The target is a tail assembly chaperone from Lactobacillaceae, or possibly one domain of it. The site is mostly helical, a stretch of aromatic and aliphatic side chains mixed with polar ones, with loops contributing at its edges.

The target sequence: MLKLDLRNKDGKVEHFQETFVPALKLIEGLKLTPENFPDLDESDWMEKNAEFMASCFEDKSVTKQRILDGVAAWDFNKVFNTFNQQLFGIDPKKVAASESAEKKH

The starting binder, a 65-residue miniprotein: MKIKLSKKVKKLIKFFQRKFPKEIEYILENAKNKEELIELFMEFSEDYPSKYGFALYQLLYFLQN

Structure prediction before any mutation:
Amino acid sequence: MLKLDLRNKDGKVEHFQETFVPALKLIEGLKLTPENFPDLDESDWMEKNAEFMASCFEDKSVTKQRILDGVAAWDFNKVFNTFNQQLFGIDPKKVAASESAEKKH
Amino acid sequence: MKIKLSKKVKKLIKFFQRKFPKEIEYILENAKNKEELIELFMEFSEDYPSKYGFALYQLLYFLQN
Repeated sequence: MLKLDLRNKDGKVEHFQETFVPALKLIEGLKLTPENFPDLDESDWMEKNAEFMASCFEDKSVTKQRILDGVAAWDFNKVFNTFNQQLFGIDPKKVAASESAEKKH
Repeated sequence: MKIKLSKKVKKLIKFFQRKFPKEIEYILENAKNKEELIELFMEFSEDYPSKYGFALYQLLYFLQN
């Protein structure tokens, strides 16, 4: 499940979520590397990352520009990292639980 | 390192070592298990340029799975 909190023009935080993201989006995300896009600078990457995040939401009000306007500059990396953790299913706690079960067995 | 890593994960780590040698060295020296390795790479992702975001999560995806 994806969650995204965006400030609107009135300064209020709107909460968006997506309960179904096609596996195709995971494949697309795995291809977004500097090796595949060698000429992009950091600002280009911020825009590309925001565009990809927006593309994962069926809610059409979640757009690239909405994300770039609604996330504080100092929070953008954190928001993008949280998005990636959700999309890729990264959970170190689940890995720890699996390792503990194997050790006890 | 005692943690078993696939060829794909090792290749991705080498990519990041070339770009961030001190930071990756710290992670590899201090992670005691796969959970800590993932946690340290996640912390690393918070402080580095957006262009490496998906590449780092590609690494994390294959490290976890």

The binder meets the site mainly with its third and fourth helices. All structures and outcomes here are computed, not measured. Each candidate is built on the best design so far, the baseline, and compared with it. Substitutions are always in the binder, and the residues they contact are the target's.

The first candidate is Phe15Ile + Glu46Gln + Pro49Gly. Phe15 rests on the target's Glu35, Glu46 grazes Asn77 and Asn81, and Pro49, in the loop before helix 4, grazes Glu42. The trio outperforms the start in silico and becomes the baseline. The new residues make only glancing contacts, but the binder's Lys51 and Tyr57 gain hydrogen bonds to Glu42 and Asn81, while a few other contacts lapse. A more flexible loop may help helix 4 settle, though no single substitution can take the credit.

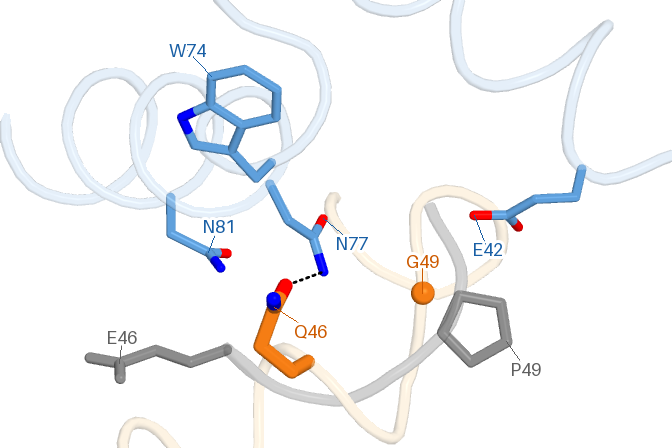
Glu46Gln and Pro49Gly near the target's Glu42, Asn77 and Asn81, with old side chains in gray, new ones in orange and target residues in blue. Only one of the repeated predictions is pictured each time, with dashes for its possible hydrogen bonds; the description keeps to bonds found in a majority of the models.

Next comes Ser50Pro + Phe54Ala + Leu60Val, all in helix 4. Ser50 hydrogen-bonds to Glu42 and Asn49, Phe54 sits among Leu32, Phe80, Phe88 and their neighbors, and Leu60 touches Ile90. This scores far below the baseline, with no reliable binding pose. Proline cannot donate a backbone hydrogen bond and the other two changes remove hydrophobic bulk, so any of them could be responsible.

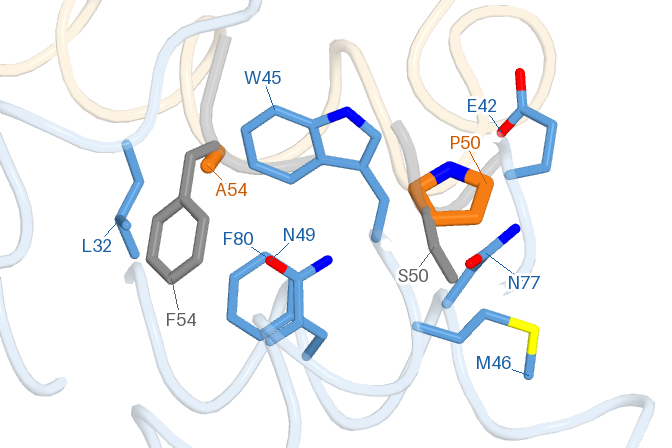
Ser50Pro and Phe54Ala with the target's Leu32, Glu42, Trp45, Asn49 and Phe80.

Leu60Tyr changes only the leucine that lies against the target's Ile90. Predicted affinity is much lower, and the binder finds no convincing placement. A rigid ring with a polar tip probably fits poorly beside this loop.

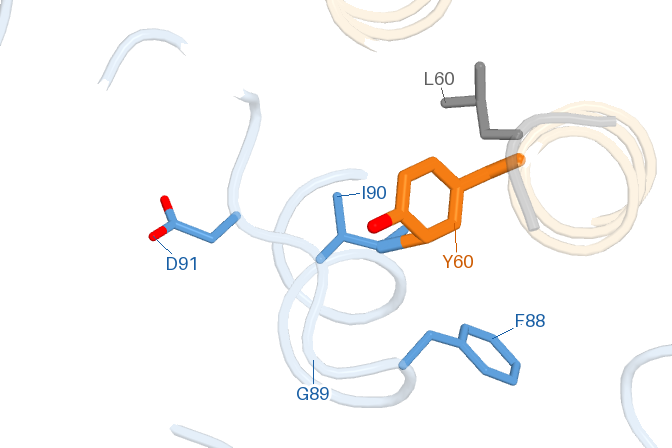
Leu60Tyr beside the target's Phe88, Gly89, Ile90 and Asp91.

In Tyr48Ile + Gln58Ile, the tyrosine has no lasting target contact, while the glutamine leans on Leu30 and hydrogen-bonds to its backbone. The pair is predicted to strengthen binding and is carried forward. Ile48 stays off the interface, Ile58 keeps the Leu30 contact without the bond, and the binder's Met42 regains Ile90 and Pro92. A nonpolar partner plausibly suits Leu30, but an indirect effect from position 48 is also possible.

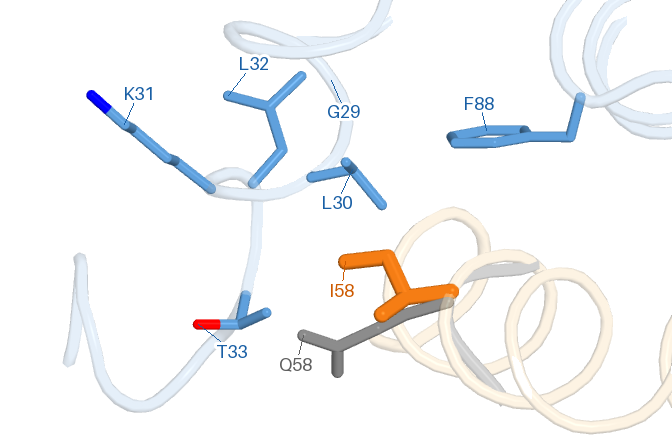
Gln58Ile near the target's Gly29, Leu30 and Phe88.

Ser50Val replaces a serine that touches Trp45 and Met46 and bonds through its backbone to Glu42 and Asn49. The candidate underperforms badly in silico. Valine reaches Phe76 and Phe80 but loses the Asn49 bond, and the binder's Lys51 loses its bond to Glu42. Since the binder's Phe54 also presses on Phe80, the two side chains may be competing for room.

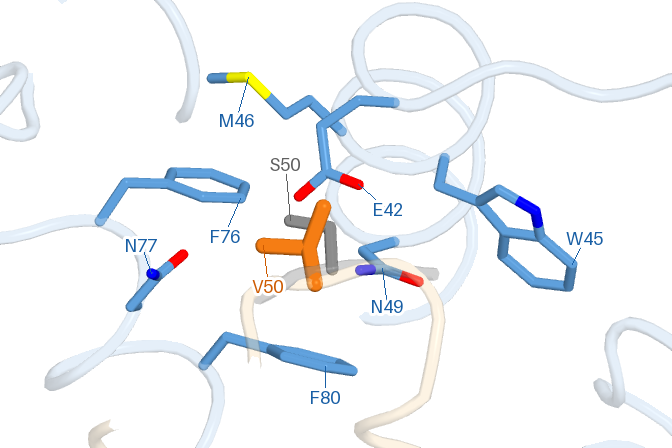
Ser50Val among the target's Glu42, Trp45, Met46, Phe76 and Phe80.

Lys11Arg alters a helix 1 residue with no steady target contact. It scores level with the baseline, which stays. Arginine keeps the charge and likewise stays clear of the target.

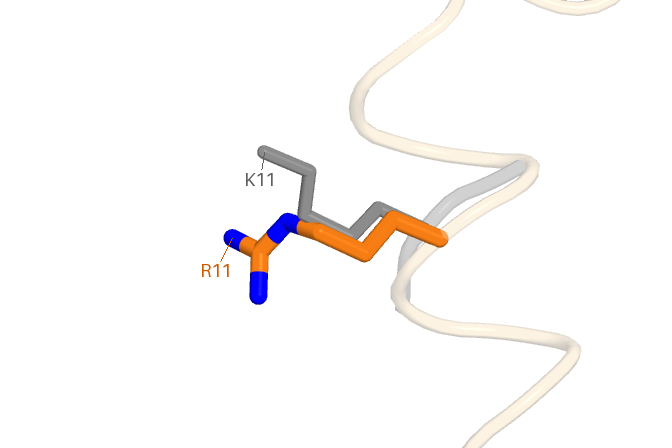
Lys11Arg, with no target residue close enough to draw.

Ser50Val + Phe54Gly changes the serine by Trp45 and Met46 together with the phenylalanine set among Leu32, Phe52, Phe80, Phe83 and Phe88. Predicted affinity is higher, and this becomes the baseline. Val50 now nestles against Trp45, Met46, Phe76, Asn77 and Phe80, Gly54 hardly meets the target, and the binder's Ala55 and Phe62 pick up Pro34 and Leu30.

The same valine was costly with Phe54 present, so removing the ring reverses the result. The likely reason is that the space lets helix 4 seat differently, with valine in the aromatic patch. Glycine has not been tried alone, so the lesson concerns the pair.

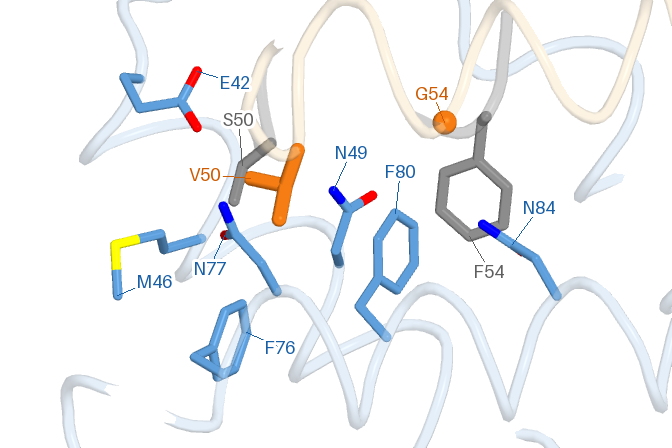
Ser50Val and Phe54Gly facing the target's Met46, Phe76, Phe80 and Asn84.

Glu39Lys reverses the charge of a helix 3 residue that rests on Pro92. It is predicted to weaken binding sharply. Lysine moves over to Val95, the binder's Lys34 lets go of Val95 and Glu99, and the binder's Glu35 loses Pro92. The change seems to disturb how helix 3 meets this end of the target.

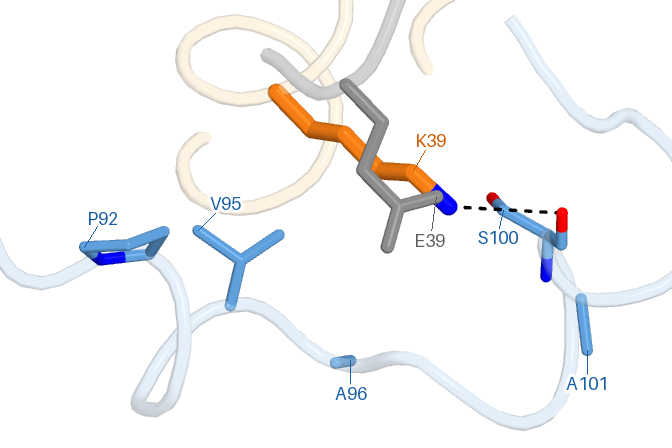
Glu39Lys near the target's Pro92, Val95 and Ala96.

Ile3Val + Glu39Lys changes the same glutamate on Pro92, plus a loop residue away from the interface. It scores below the baseline. Neither new residue holds a target contact, and the binder's Lys34 and Glu35 suffer the same losses. The contacts do not explain why the drop is milder.

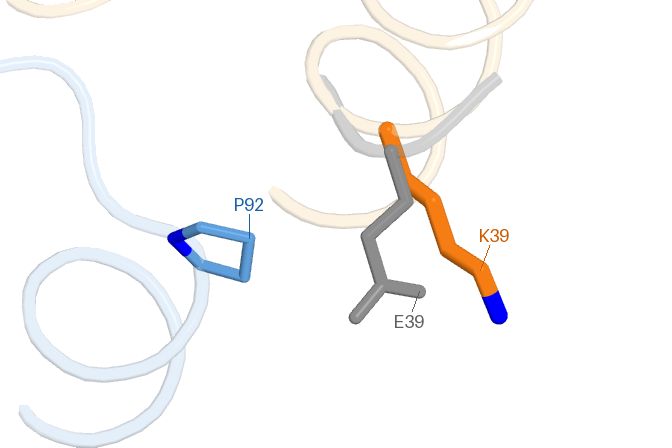
Glu39Lys with the target's Pro92.

Glu39Lys + Met42Phe pairs that swap at Pro92 with a change to the methionine spanning Gln85, Ile90 and Pro92. Predicted affinity falls a long way. Lys39 forms a salt bridge with Glu99, and Phe42 keeps methionine's partners and adds Val95, yet the binder's Lys34 and Glu35 lose their contacts again. An attractive new pairing evidently need not repay what it displaces.

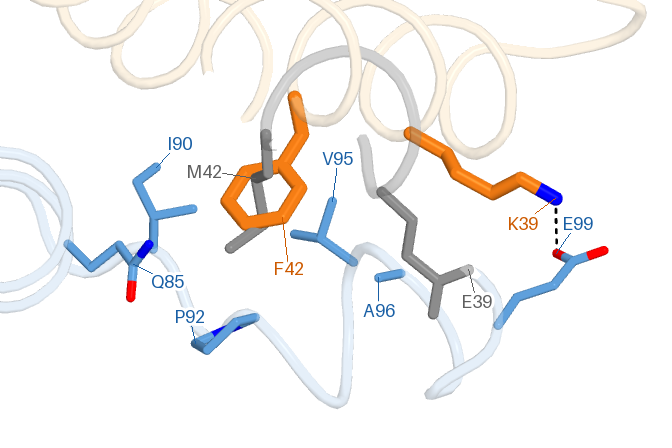
Met42Phe and Glu39Lys with the target's Gln85, Ile90, Pro92, Val95 and Glu99.

Lys34Met + Lys51Ile makes two lysines nonpolar. Lys34 touches Val95 and Lys51 touches Pro34 and Trp45, and their backbones bond to Glu99 and Glu42, respectively. The result underperforms in silico. The replacements keep the packing but lose both bonds, and the binder's Val50 loses its own Glu42 bond and its contacts with Trp45 and Asn77. Positive charge may help near these glutamates, though the two effects cannot be separated.

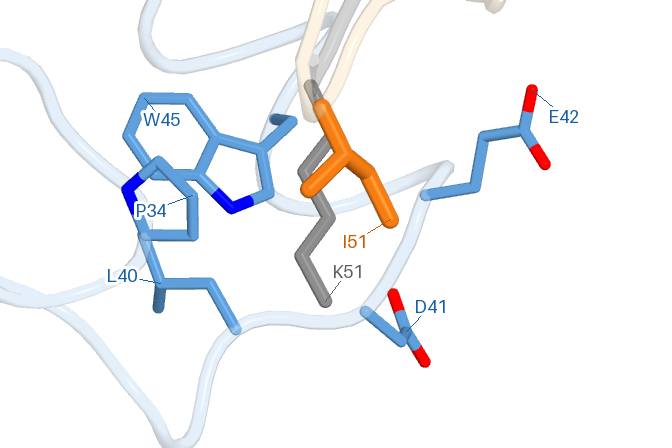
Lys51Ile near the target's Pro34, Glu42 and Trp45.

Lys11Arg + Glu36Gln involves two residues without steady target partners. Predicted binding is essentially unchanged, and the baseline stands. Neither replacement reaches the target. The bond from the binder's Lys34 to Glu99 disappears, suggesting that it matters little by itself.

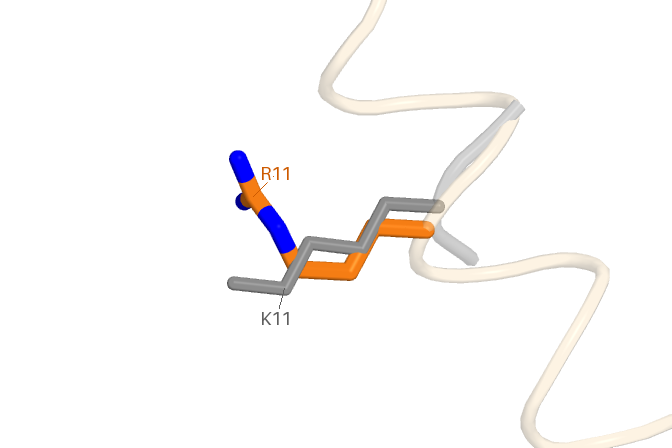
Lys11Arg, with no target residue in drawing range.

Gln64Arg targets the end of helix 4, where glutamine hydrogen-bonds to the backbone of Gly89 and Asp91 and touches Ile90 and Val95. It scores well below the baseline. Arginine merely brushes Gly89, and the binder's Lys34 and Glu35 lose contacts too. Glutamine's amide can both donate and accept hydrogen bonds, which probably matches this loop in a way the longer, donor-only arginine side chain cannot.

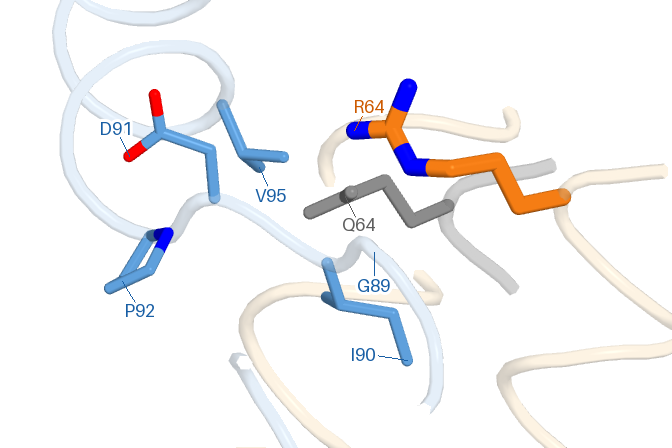
Gln64Arg beside the target's Gly89, Ile90, Asp91 and Val95.

Glu39Lys + Leu60Val changes the residues lying on Pro92 and Ile90. The combination is predicted to weaken binding greatly. Val60 still touches Ile90, while Lys39 shifts to Val95 with the familiar losses at the binder's Lys34 and Glu35. The lysine alone could account for this, so little is learned about valine.

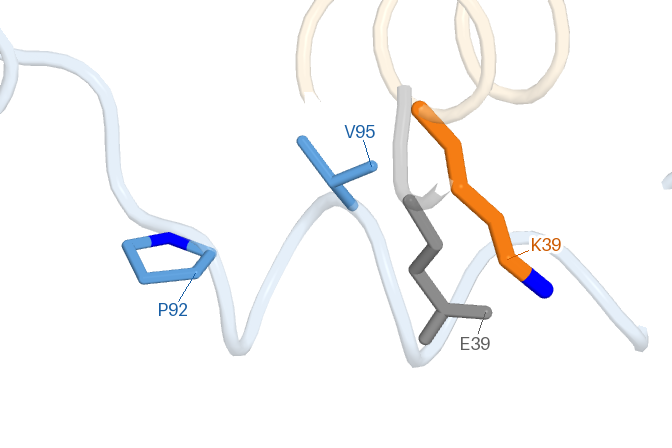
Glu39Lys next to the target's Pro92 and Val95.

Ala55Val enlarges a small helix 4 residue that touches Pro34. It performs about the same in silico and is not kept. Valine holds on to Pro34 while the binder's Tyr52 loses it, so one contact may simply stand in for another.

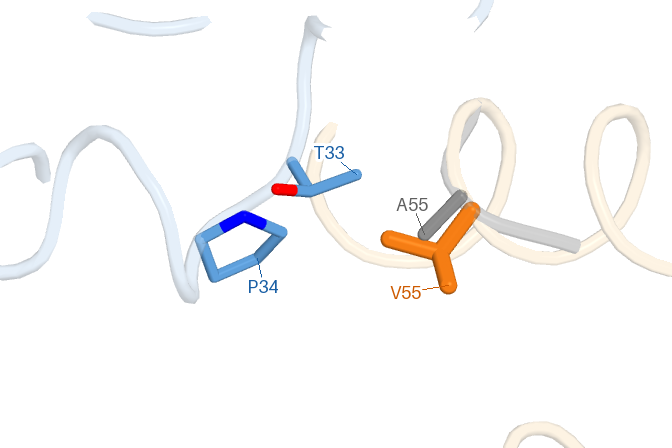
Ala55Val with the target's Thr33 and Pro34.

Leu60Met revisits the leucine on Ile90. It scores above the baseline and takes its place. Methionine keeps that contact, the binder's Ile58 gains Phe88, and its Ser45 recovers a backbone bond to Asn81. A flexible, unbranched chain can probably adapt to a spot where tyrosine's ring could not.

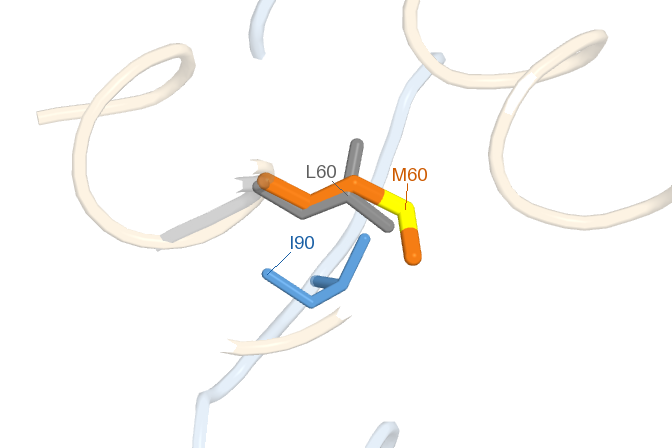
Leu60Met against the target's Ile90.

Ile38Val + Val50Phe shrinks the residue on Pro92 and Val95 and enlarges the one set among Trp45, Phe76 and Phe80. Predicted affinity is lower. Val38 no longer reaches Val95. Phe50 keeps valine's partners and adds a backbone bond to Asn49, but the binder's Ala55 and Ile58 lose Pro34 and Phe88. The ring may nudge helix 4 out of place, or the shorter residue at 38 may be the cost.

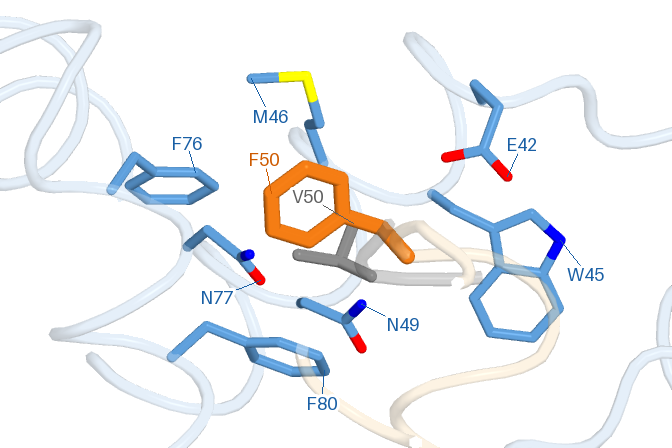
Val50Phe among the target's Trp45, Met46, Asn49, Phe76 and Phe80.

In Ser45Leu + Ile58Met, the serine bonds through its backbone to Asn81, and the isoleucine bridges Leu30 and Phe88. The candidate underperforms by a wide margin in silico. Leu45 touches Asn81 without the bond, Met58 keeps only Leu30, and the binder's Met42, Val50 and Lys51 each give up a contact. Bulk against a polar asparagine is a plausible cause, as is the lost bridge.

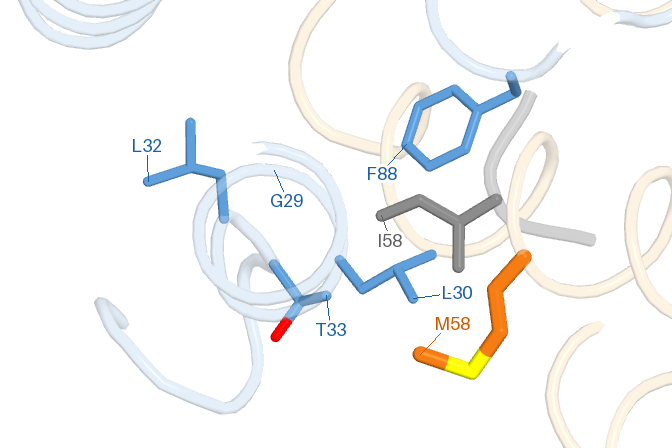
Ile58Met near the target's Leu30, Leu32 and Phe88.

Ile38Thr + Tyr61Ala changes the isoleucine on Pro92 and Val95 and the tyrosine covering Leu26, Leu30 and Phe88. It scores far below the baseline, and no dependable pose emerges. Both substitutions strip away hydrophobic surface, which probably matters, though their shares are unknown.

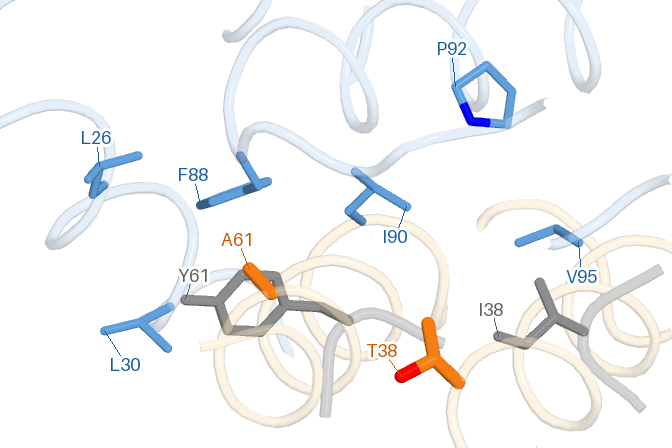
Tyr61Ala and Ile38Thr with the target's Leu26, Leu30, Phe88, Pro92 and Val95.

The best design overall carries Phe15Ile + Glu46Gln + Tyr48Ile + Pro49Gly + Ser50Val + Phe54Gly + Gln58Ile + Leu60Met. Its predicted affinity is much higher than that of the start, and its interface is modelled with confidence.

Its sequence: MKIKLSKKVKKLIKIFQRKFPKEIEYILENAKNKEELIELFMEFSQDIGVKYGGALYILMYFLQN

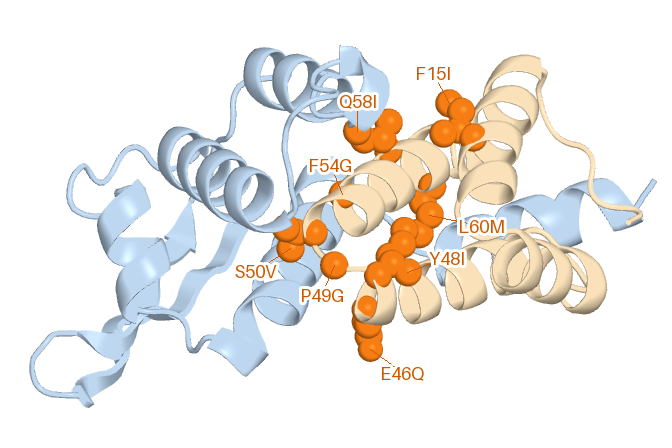
The whole final complex, with the target in pale blue, the binder in pale orange and side chains that differ from the start as orange spheres.

For this target, the predictions favor a helix 4 whose nonpolar side chains fit together. Valine at binder position 50 suits the patch around Trp45, Phe76 and Phe80 when position 54 is glycine, but not when it is phenylalanine. Ile58 and Tyr61 cover the target's Leu30 and Phe88, and flexible Met60 suits its Ile90. Tyr57, never varied, lies along the target from Asn81 to Ile90. At the helix's ends, the models favor keeping Lys51 near the target's Glu42 and Gln64 to bond with the backbone of Gly89 and Asp91.

On helix 3, they favor keeping Ile38, Glu39 and Met42 around the target's Pro92, with small, polar Ser45 by its Asn81. Lysine at binder position 39, tyrosine at 60 and arginine at 64 are the clearest things to avoid. Trimming positions 38 and 61 also looks risky, though that was tested only in combination, while conservative changes at 11, 36 and 55 make little predicted difference.